The target is an immunity protein from Gammaproteobacteria: MANMKEVIQNETLEDVLTVFALTSDYKQLDRLYTYSNFDVISSGELFAKYNELFHKGILEDKNGTVVKGTNWVAPKFVTDKKYGF

The starting antibody Fv, with heavy (HC) and light (LC) chains each numbered sequentially, is: VH: EVQLLESGGGLVQPGGSLRLSCAASGFTLSDFAMSWVRQAPGKGLEWVSSIYEPENKIYYADSVKGRFTISRDNSKNTLYLQMNSLRAEDTAVYYCARLTVDFSDNPDDLAVWGQGTTVTVSS VL: QAVLTQPASLSASPGASASLTCTLRSGINVGNLIIYWYQQKPGSPPQYLLRYGNDAIKQQGSGVPSRFSGSKDASANAGILLISGLQSEDEADYYCMIIHKNSAVFGGGTKLTVL

A model of the two together, with the target as the first chain:
Amino acid sequence: MANMKEVIQNETLEDVLTVFALTSDYKQLDRLYTYSNFDVISSGELFAKYNELFHKGILEDKNGTVVKGTNWVAPKFVTDKKYGF
Amino acid sequence: EVQLLESGGGLVQPGGSLRLSCAASGFTLSDFAMSWVRQAPGKGLEWVSSIYEPENKIYYADSVKGRFTISRDNSKNTLYLQMNSLRAEDTAVYYCARLTVDFSDNPDDLAVWGQGTTVTVSS
Amino acid sequence: QAVLTQPASLSASPGASASLTCTLRSGINVGNLIIYWYQQKPGSPPQYLLRYGNDAIKQQGSGVPSRFSGSKDASANAGILLISGLQSEDEADYYCMIIHKNSAVFGGGTKLTVL
């Protein structure tokens, strides 16, 4: 299992959310950032970036489930298999 | 029971100093972002300062920068506000608060406010 | 222009609904923010009511009745606190707050009178 603290600290907020919003809800992401990179919480940018990804069509809400949107593209850390996934 | 108890308010002349204390009980103060919020008589709430863990990041309202210093003593589970160069417009009730900044359903992580301590700056 | 603007006062009858607005300054988009709401009764410290980002991302404070709810009016660039089924104990001052650039920013407050 990947070390989420390492991913959160090394990758951009946008790239983390592009991948992990598909499997973690907002409360789970908020908790992960609270413990791993609190600046994202204290700046207020987690909520703003989360909503931006839906607005950009990178993420989509399908009947309460977050899925890949039409503009979804795998971030580099995924295509490079940087963390073994 | 989660509680915050402020102390150290009083009457002081302009240009004077005071140190406010906020004793926390029922939770570990260093696990949470902590804030000072003030309310002038008959006026609204004004955020003064916050201290964030784990990196001990500190932020101030422009109205108090350079004059006020927030700190905490984790061994005493106590938050402080050192107020220097006090002005009449600093007259207020000062609240110690744990403002809810993370999105948690745990009742122990929710916002809590102290009862406040009164600072009066007057000749 | 203040960052957050609230009307100074609002009156409503018992049993009615009150809609308290919190308007953001031009250049700050309400859609990008979580709006926090606090209640303060005379002689008491404020108490957390709820926060609202959107219908999926919101939280009710502990012990806060469900007749208190949050929403947004995107066209007015405003957060909304709705209090339905008004009761006399709802008479209080209500503050909105946002986290903006590592600062907590409060609105000026609305005094709600129930008569």

All structures here, and all gains, losses and ties, are computed estimates rather than measurements.

Step 1 is HC Val101Tyr + HC Phe103Lys + LC Ile57Tyr. HC Val101 rests on the target's Phe38 (target residues carry no chain label from here on). HC Phe103 touches Tyr26, Lys27 and Asp30, and LC Ile57 meets Tyr26, Phe47 and Tyr50. In silico, these mutations should sharply lower affinity. No reliable complex emerges, perhaps because three hydrophobic contacts change at once.

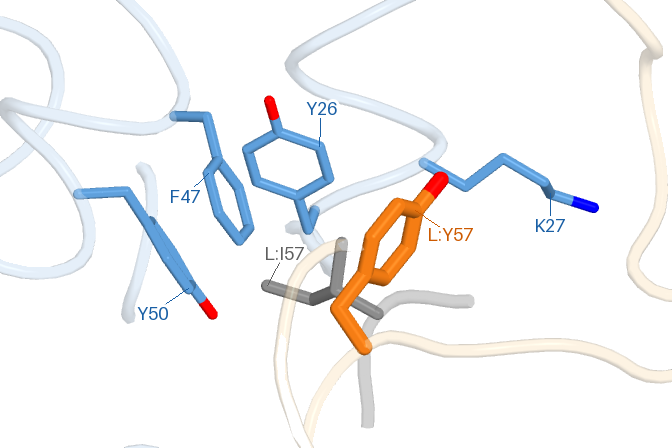
LC Ile57Tyr is shown with the old side chain gray, the new one orange, and target Tyr26, Phe47 and Tyr50 blue. Here and below, any dashes link polar atoms that lie close in one sampled model; the text goes by what most predictions agree on, which may be fewer bonds.

Step 2, again from the start, is HC Glu55Gln + LC Ala56Arg + LC Ile99His. HC Glu55 sits near the like-charged Asp39, LC Ala56 has no steady partner, and LC Ile99 grazes Ser42 through Gly44. The result is predicted to be better and becomes the best design so far. HC Gln55 hydrogen-bonds to the backbone of Thr34, Tyr35, Asn37 and Phe38, and LC Arg56 forms a salt bridge with Asp61. Relieved repulsion and new polar bonds may both contribute.

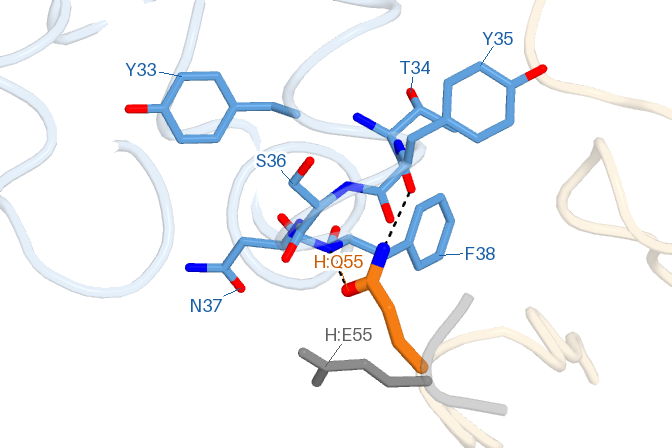
HC Glu55Gln is shown beside target Tyr33 through Phe38.

Step 3 is HC Tyr52Phe + HC Asp102Gly + LC Leu33Lys. HC Tyr52 lies against Thr34 and Phe38, HC Asp102 pairs with Arg31, and LC Leu33 brushes Phe47. The predicted outcome is a gain of affinity, and all three are kept. HC Phe52 retains its partners, HC Gly102 loses the salt bridge, and LC Lys33 only skims the surface, so the contacts do not explain the gain.

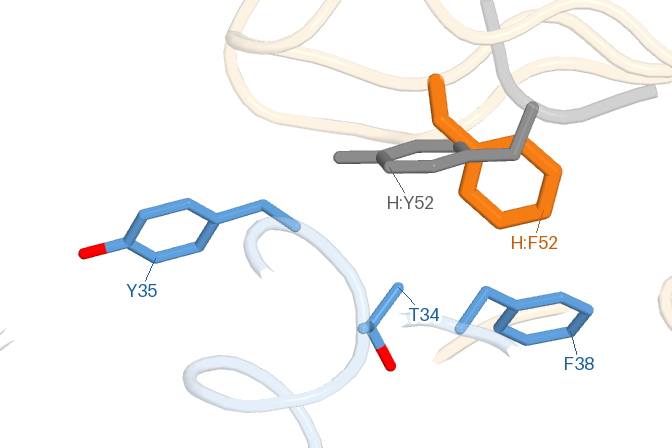
HC Tyr52Phe is shown with target Thr34, Tyr35 and Phe38.

Step 4 is HC Pro54Tyr + LC Asn54Gly + LC Lys101Ser. HC Pro54 rests on Tyr35, LC Asn54 touches Phe47 and hydrogen-bonds to Asn51, and LC Lys101 has no lasting contact. With these in place, predicted binding falls steeply. HC Tyr54 trades Tyr35 for Lys5, Gln9 and Ser36, while LC Gly54 loses both partners. Either change could be costly.

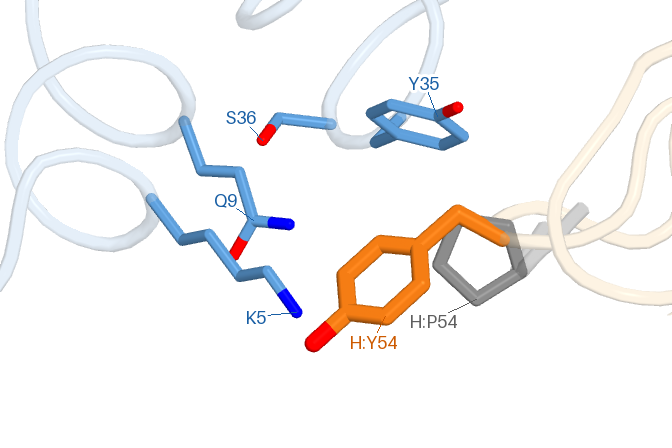
HC Pro54Tyr is shown with target Lys5, Gln9, Tyr35 and Ser36.

Step 5 is HC Gly102Tyr + HC Ser104Asp + HC Asp109Glu. HC Ser104 grazes Lys27, and the other two lack steady contacts. In silico, affinity should stay about the same, so none is adopted. HC Tyr102 reaches Thr34 and HC Glu109 forms a salt bridge with Arg31, a reminder that added contacts need not bring a net benefit.

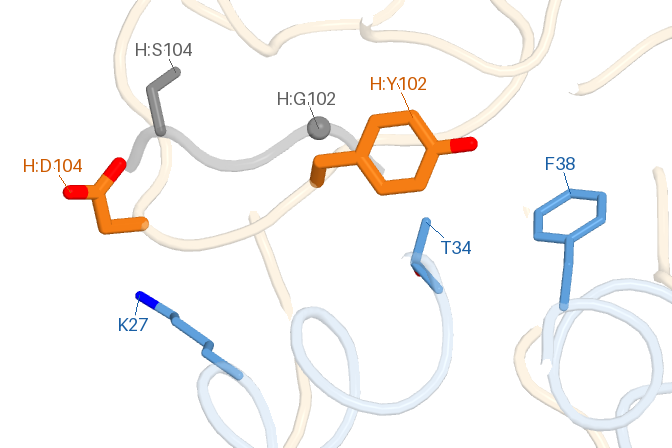
HC Gly102Tyr and HC Ser104Asp are shown with target Lys27, Thr34 and Phe38.

Step 6, LC Asn102Phe, replaces a residue lightly touching Asp39 and Ser42. It is predicted to roughly match the best design so far and is set aside. LC Phe102 covers Asp39, Ser42 and Ser43, with a backbone hydrogen bond to Ser42. This polar patch may offer a hydrophobic ring little reward.

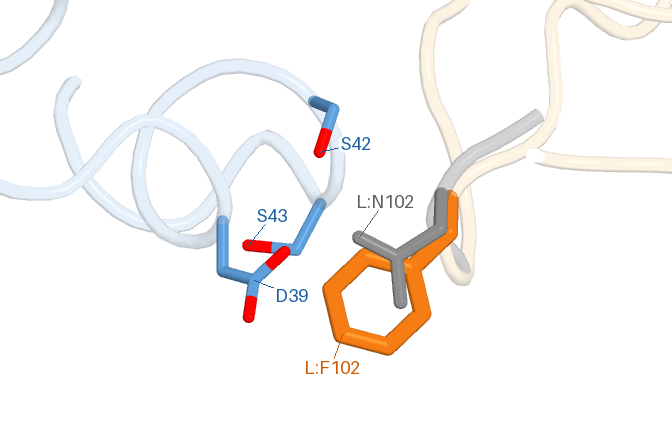
LC Asn102Phe is shown with target Asp39, Ser42 and Ser43.

Step 7 is HC Asp109Glu + LC Arg56Leu + LC His99Gly. HC Asp109 has no steady partner, LC Arg56 pairs with Asp61, and LC His99 brushes Ile41 and Ser42. The predicted outcome is a loss of affinity. LC Leu56 touches Asp61 without a salt bridge, and LC Asn54 loses Phe47. Glycine at LC 99 might also loosen its loop, but the effects cannot be separated.

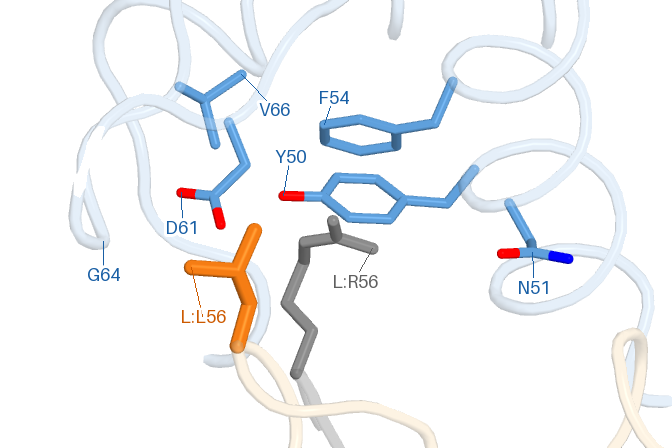
LC Arg56Leu is shown with target Tyr50, Asn51 and Asp61.

Step 8, LC Lys33Gln, changes a residue skimming Ser43, Gly44 and Phe47. With glutamine in place, modelled binding falls. It skims the same three residues, leaving the cause unclear.

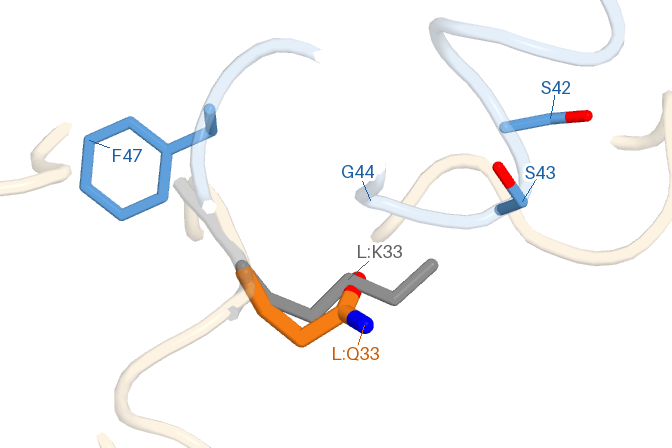
LC Lys33Gln is shown with target Ser43, Gly44 and Phe47.

Step 9, LC Gly53Phe, alters a position in faint contact with Phe47. In silico, this should greatly lower affinity. The complex cannot be modelled confidently, which may mean there is no room for a ring here.

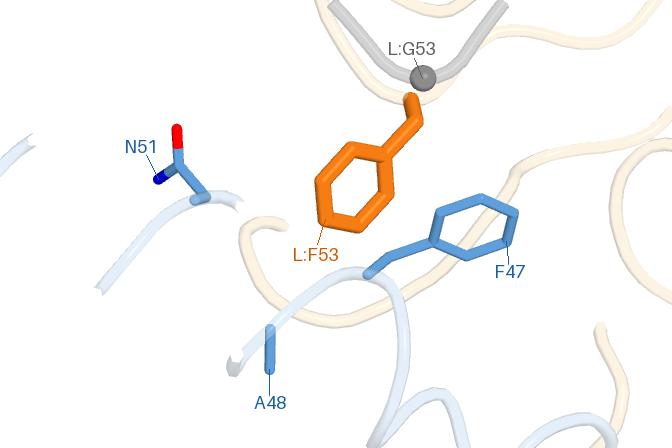
LC Gly53Phe is shown with target Phe47, Ala48 and Asn51.

Step 10 is HC Phe103Glu, whose phenylalanine has no steady contact in the current model. The result is predicted to be about equivalent and is not kept. HC Glu103 forms a salt bridge with Arg31 while LC Asn32 loses Ala48, and the two may offset each other.

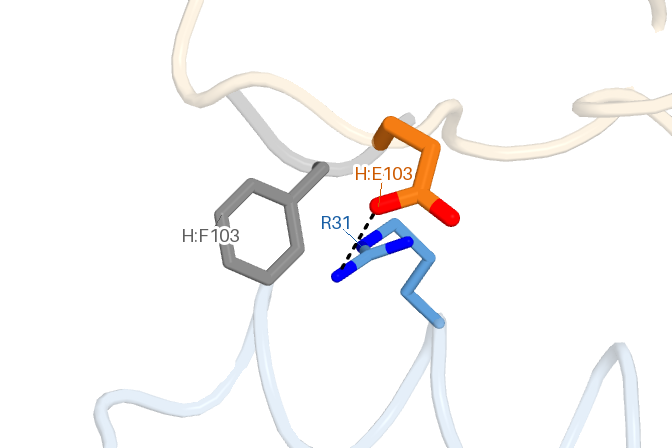
HC Phe103Glu is shown with target Arg31.

Step 11, HC Asn106Asp, changes a residue with no consistent target contact. The predicted outcome is a loss of affinity. The aspartate finds no partner either, so direct contacts offer no explanation.

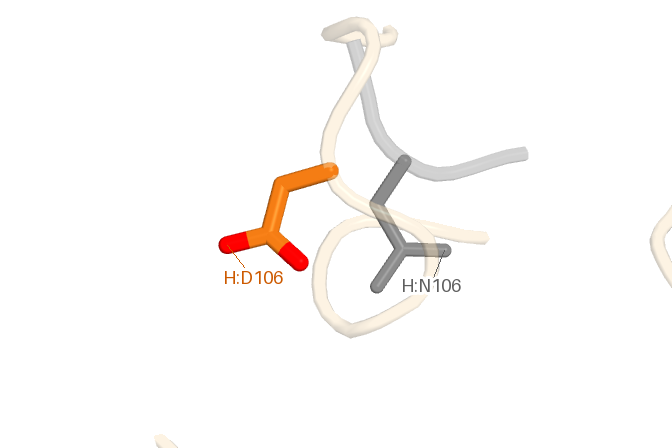
HC Asn106Asp is shown with no target residue near enough to draw.

Step 12 is LC Gly53Ile + LC Asn54Gly + LC Asn102Asp. LC Gly53 grazes Phe47, LC Asn54 engages Phe47 and Asn51, and LC Asn102 brushes Asp39 and Ser42. With these in place, computed binding drops sharply. LC Ile53 now meets Phe47, but the other two disengage, LC Ile34 loses Phe47 and LC Asn32 loses Ala48. Together with steps 4 and 9, this suggests that the original glycine and asparagine suit this surface.

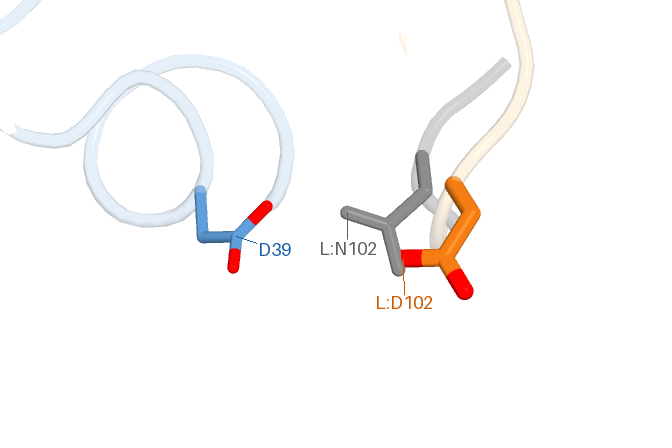
LC Asn102Asp is shown with target Asp39.

Step 13, LC Ile34Asn, replaces a side chain lying against Phe47. In silico, this should lower affinity. The contact survives, but a polar amide is probably a poorer partner for an aromatic ring than a branched hydrocarbon is.

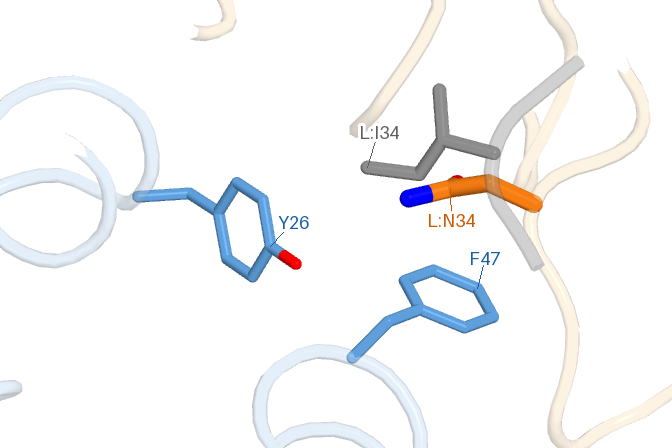
LC Ile34Asn is shown with target Tyr26 and Phe47.

Step 14 is HC Pro54Trp + HC Phe103Tyr + LC Arg56Tyr. HC Pro54 rests on Tyr35, HC Phe103 lacks a steady partner, and LC Arg56 pairs with Asp61. Against the best design so far, the prediction is far worse. The salt bridge disappears, and HC Trp54 keeps Tyr35 but extends to Lys5, Gln9 and Ser36. As in step 4, bulk at HC 54 is suspect, though neither step isolates it.

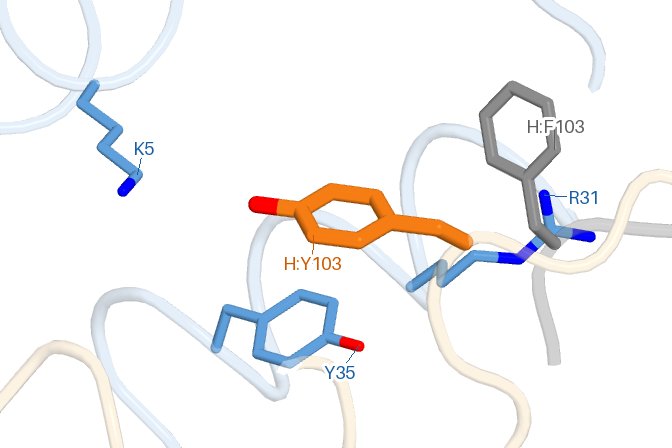
HC Phe103Tyr is shown with target Lys5, Arg31 and Tyr35.

Step 15 is LC Lys33Met + LC Arg56Leu + LC His100Thr. LC Lys33 skims Ser43, Gly44 and Phe47, LC Arg56 pairs with Asp61, and LC His100 grazes Ser42. The predicted outcome is essentially unchanged affinity, and none is adopted. All three new residues make only glancing contact. The Asp61 salt bridge thus seems dispensable in this combination, which casts some suspicion on LC His99Gly in step 7.

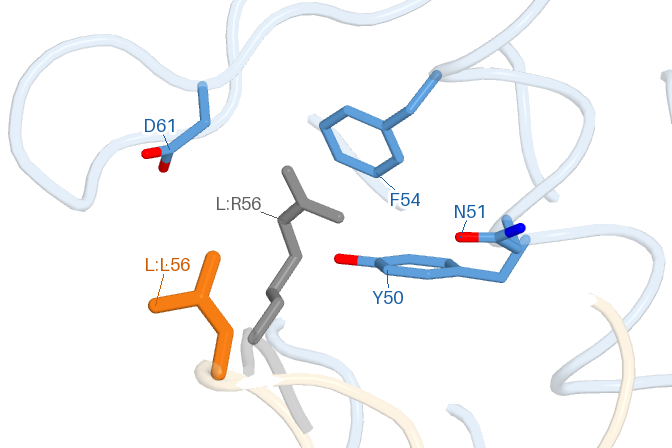
LC Arg56Leu is shown with target Tyr50, Asn51, Phe54 and Asp61.

Step 16, HC Ala33Tyr, enlarges a residue that currently has no steady contact. With tyrosine in place, predicted binding rises, and the mutation is kept. The ring meets Phe38, while HC Ser104 gains hydrogen bonds to Asp30 and contact with Arg31. The benefit may come from both aromatic packing and a better-seated neighbouring loop.

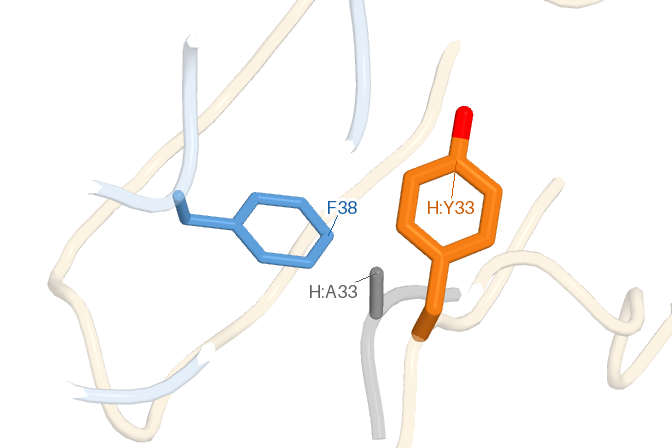
HC Ala33Tyr is shown with target Phe38.

Step 17 is HC Tyr33Glu + HC Tyr59His + HC Ser104Arg. Both tyrosines touch Phe38, HC Tyr59 hydrogen-bonds to Asp39 and Ser42, and HC Ser104 bonds to Asp30. In silico, the set should lower affinity. Those hydrogen bonds vanish, HC Glu33 puts a charge against Phe38, and HC Arg104 lies against the like-charged Arg31. Each is a plausible cost.

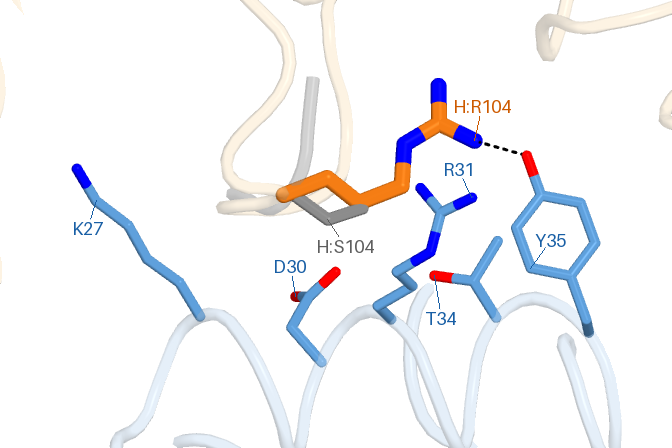
HC Ser104Arg is shown with target Asp30, Arg31 and Thr34.

Step 18 is HC Gln55Glu + HC Gly102Ala + LC His99Tyr. HC Gln55 hydrogen-bonds to the backbone of Tyr35, Asn37 and Phe38, HC Gly102 grazes Asp30 and Ile41, and LC His99 skims Ile41 through Gly44. The result is predicted to be worse than the best design so far. HC Ala102 and LC Tyr99 add packing, but HC Glu55 keeps only the bond to Phe38 and puts a negative charge near Asp39 again. Unlike glutamine, a charged glutamate side chain cannot donate hydrogen bonds, which may contribute.

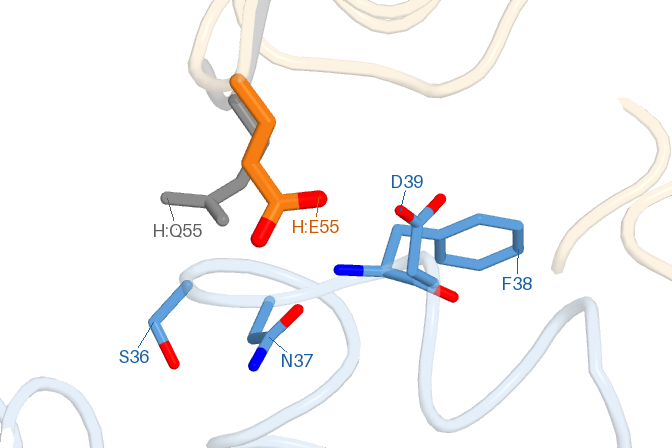
HC Gln55Glu is shown with target Ser36 through Asp39.

The best design overall comes from step 16 and carries HC Ala33Tyr + HC Tyr52Phe + HC Glu55Gln + HC Asp102Gly + LC Leu33Lys + LC Ala56Arg + LC Ile99His. Its interface is modelled confidently, and it is predicted to bind far better than the start.

Its sequence is: VH: EVQLLESGGGLVQPGGSLRLSCAASGFTLSDFYMSWVRQAPGKGLEWVSSIFEPQNKIYYADSVKGRFTISRDNSKNTLYLQMNSLRAEDTAVYYCARLTVGFSDNPDDLAVWGQGTTVTVSS VL: QAVLTQPASLSASPGASASLTCTLRSGINVGNKIIYWYQQKPGSPPQYLLRYGNDRIKQQGSGVPSRFSGSKDASANAGILLISGLQSEDEADYYCMIHHKNSAVFGGGTKLTVL

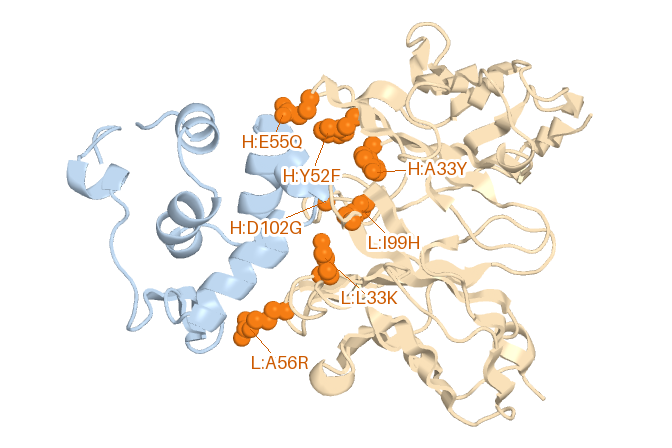
The final complex shows the target in pale blue, the binder in pale orange and the changed side chains as orange spheres.

For this target, the predictions favor hydrophobic contacts around two phenylalanines, bordered by hydrogen bonds. Phe38 suits aromatic rings at HC 33, 52 and 59, with HC Val101 alongside and a neutral amide at HC 55 to bond with the nearby target backbone. Phe47 suits aliphatic side chains at LC 34 and 57, glycine at LC 53, and asparagine at LC 54 to reach Asn51. Around these, HC Ser104 bonds to Asp30, HC Lys57 pairs with Asp39, and LC Arg56 pairs with Asp61, though that last bridge appears replaceable.

Single mutations argue against a ring at LC 53, asparagine at LC 34 and, for unclear reasons, glutamine at LC 33 or aspartate at HC 106. Combined mutations argue more tentatively against acids at HC 33 and 55, large aromatics at HC 54, and glycine at LC 54 or 99. Adding a salt bridge to Arg31 brings no evident predicted gain.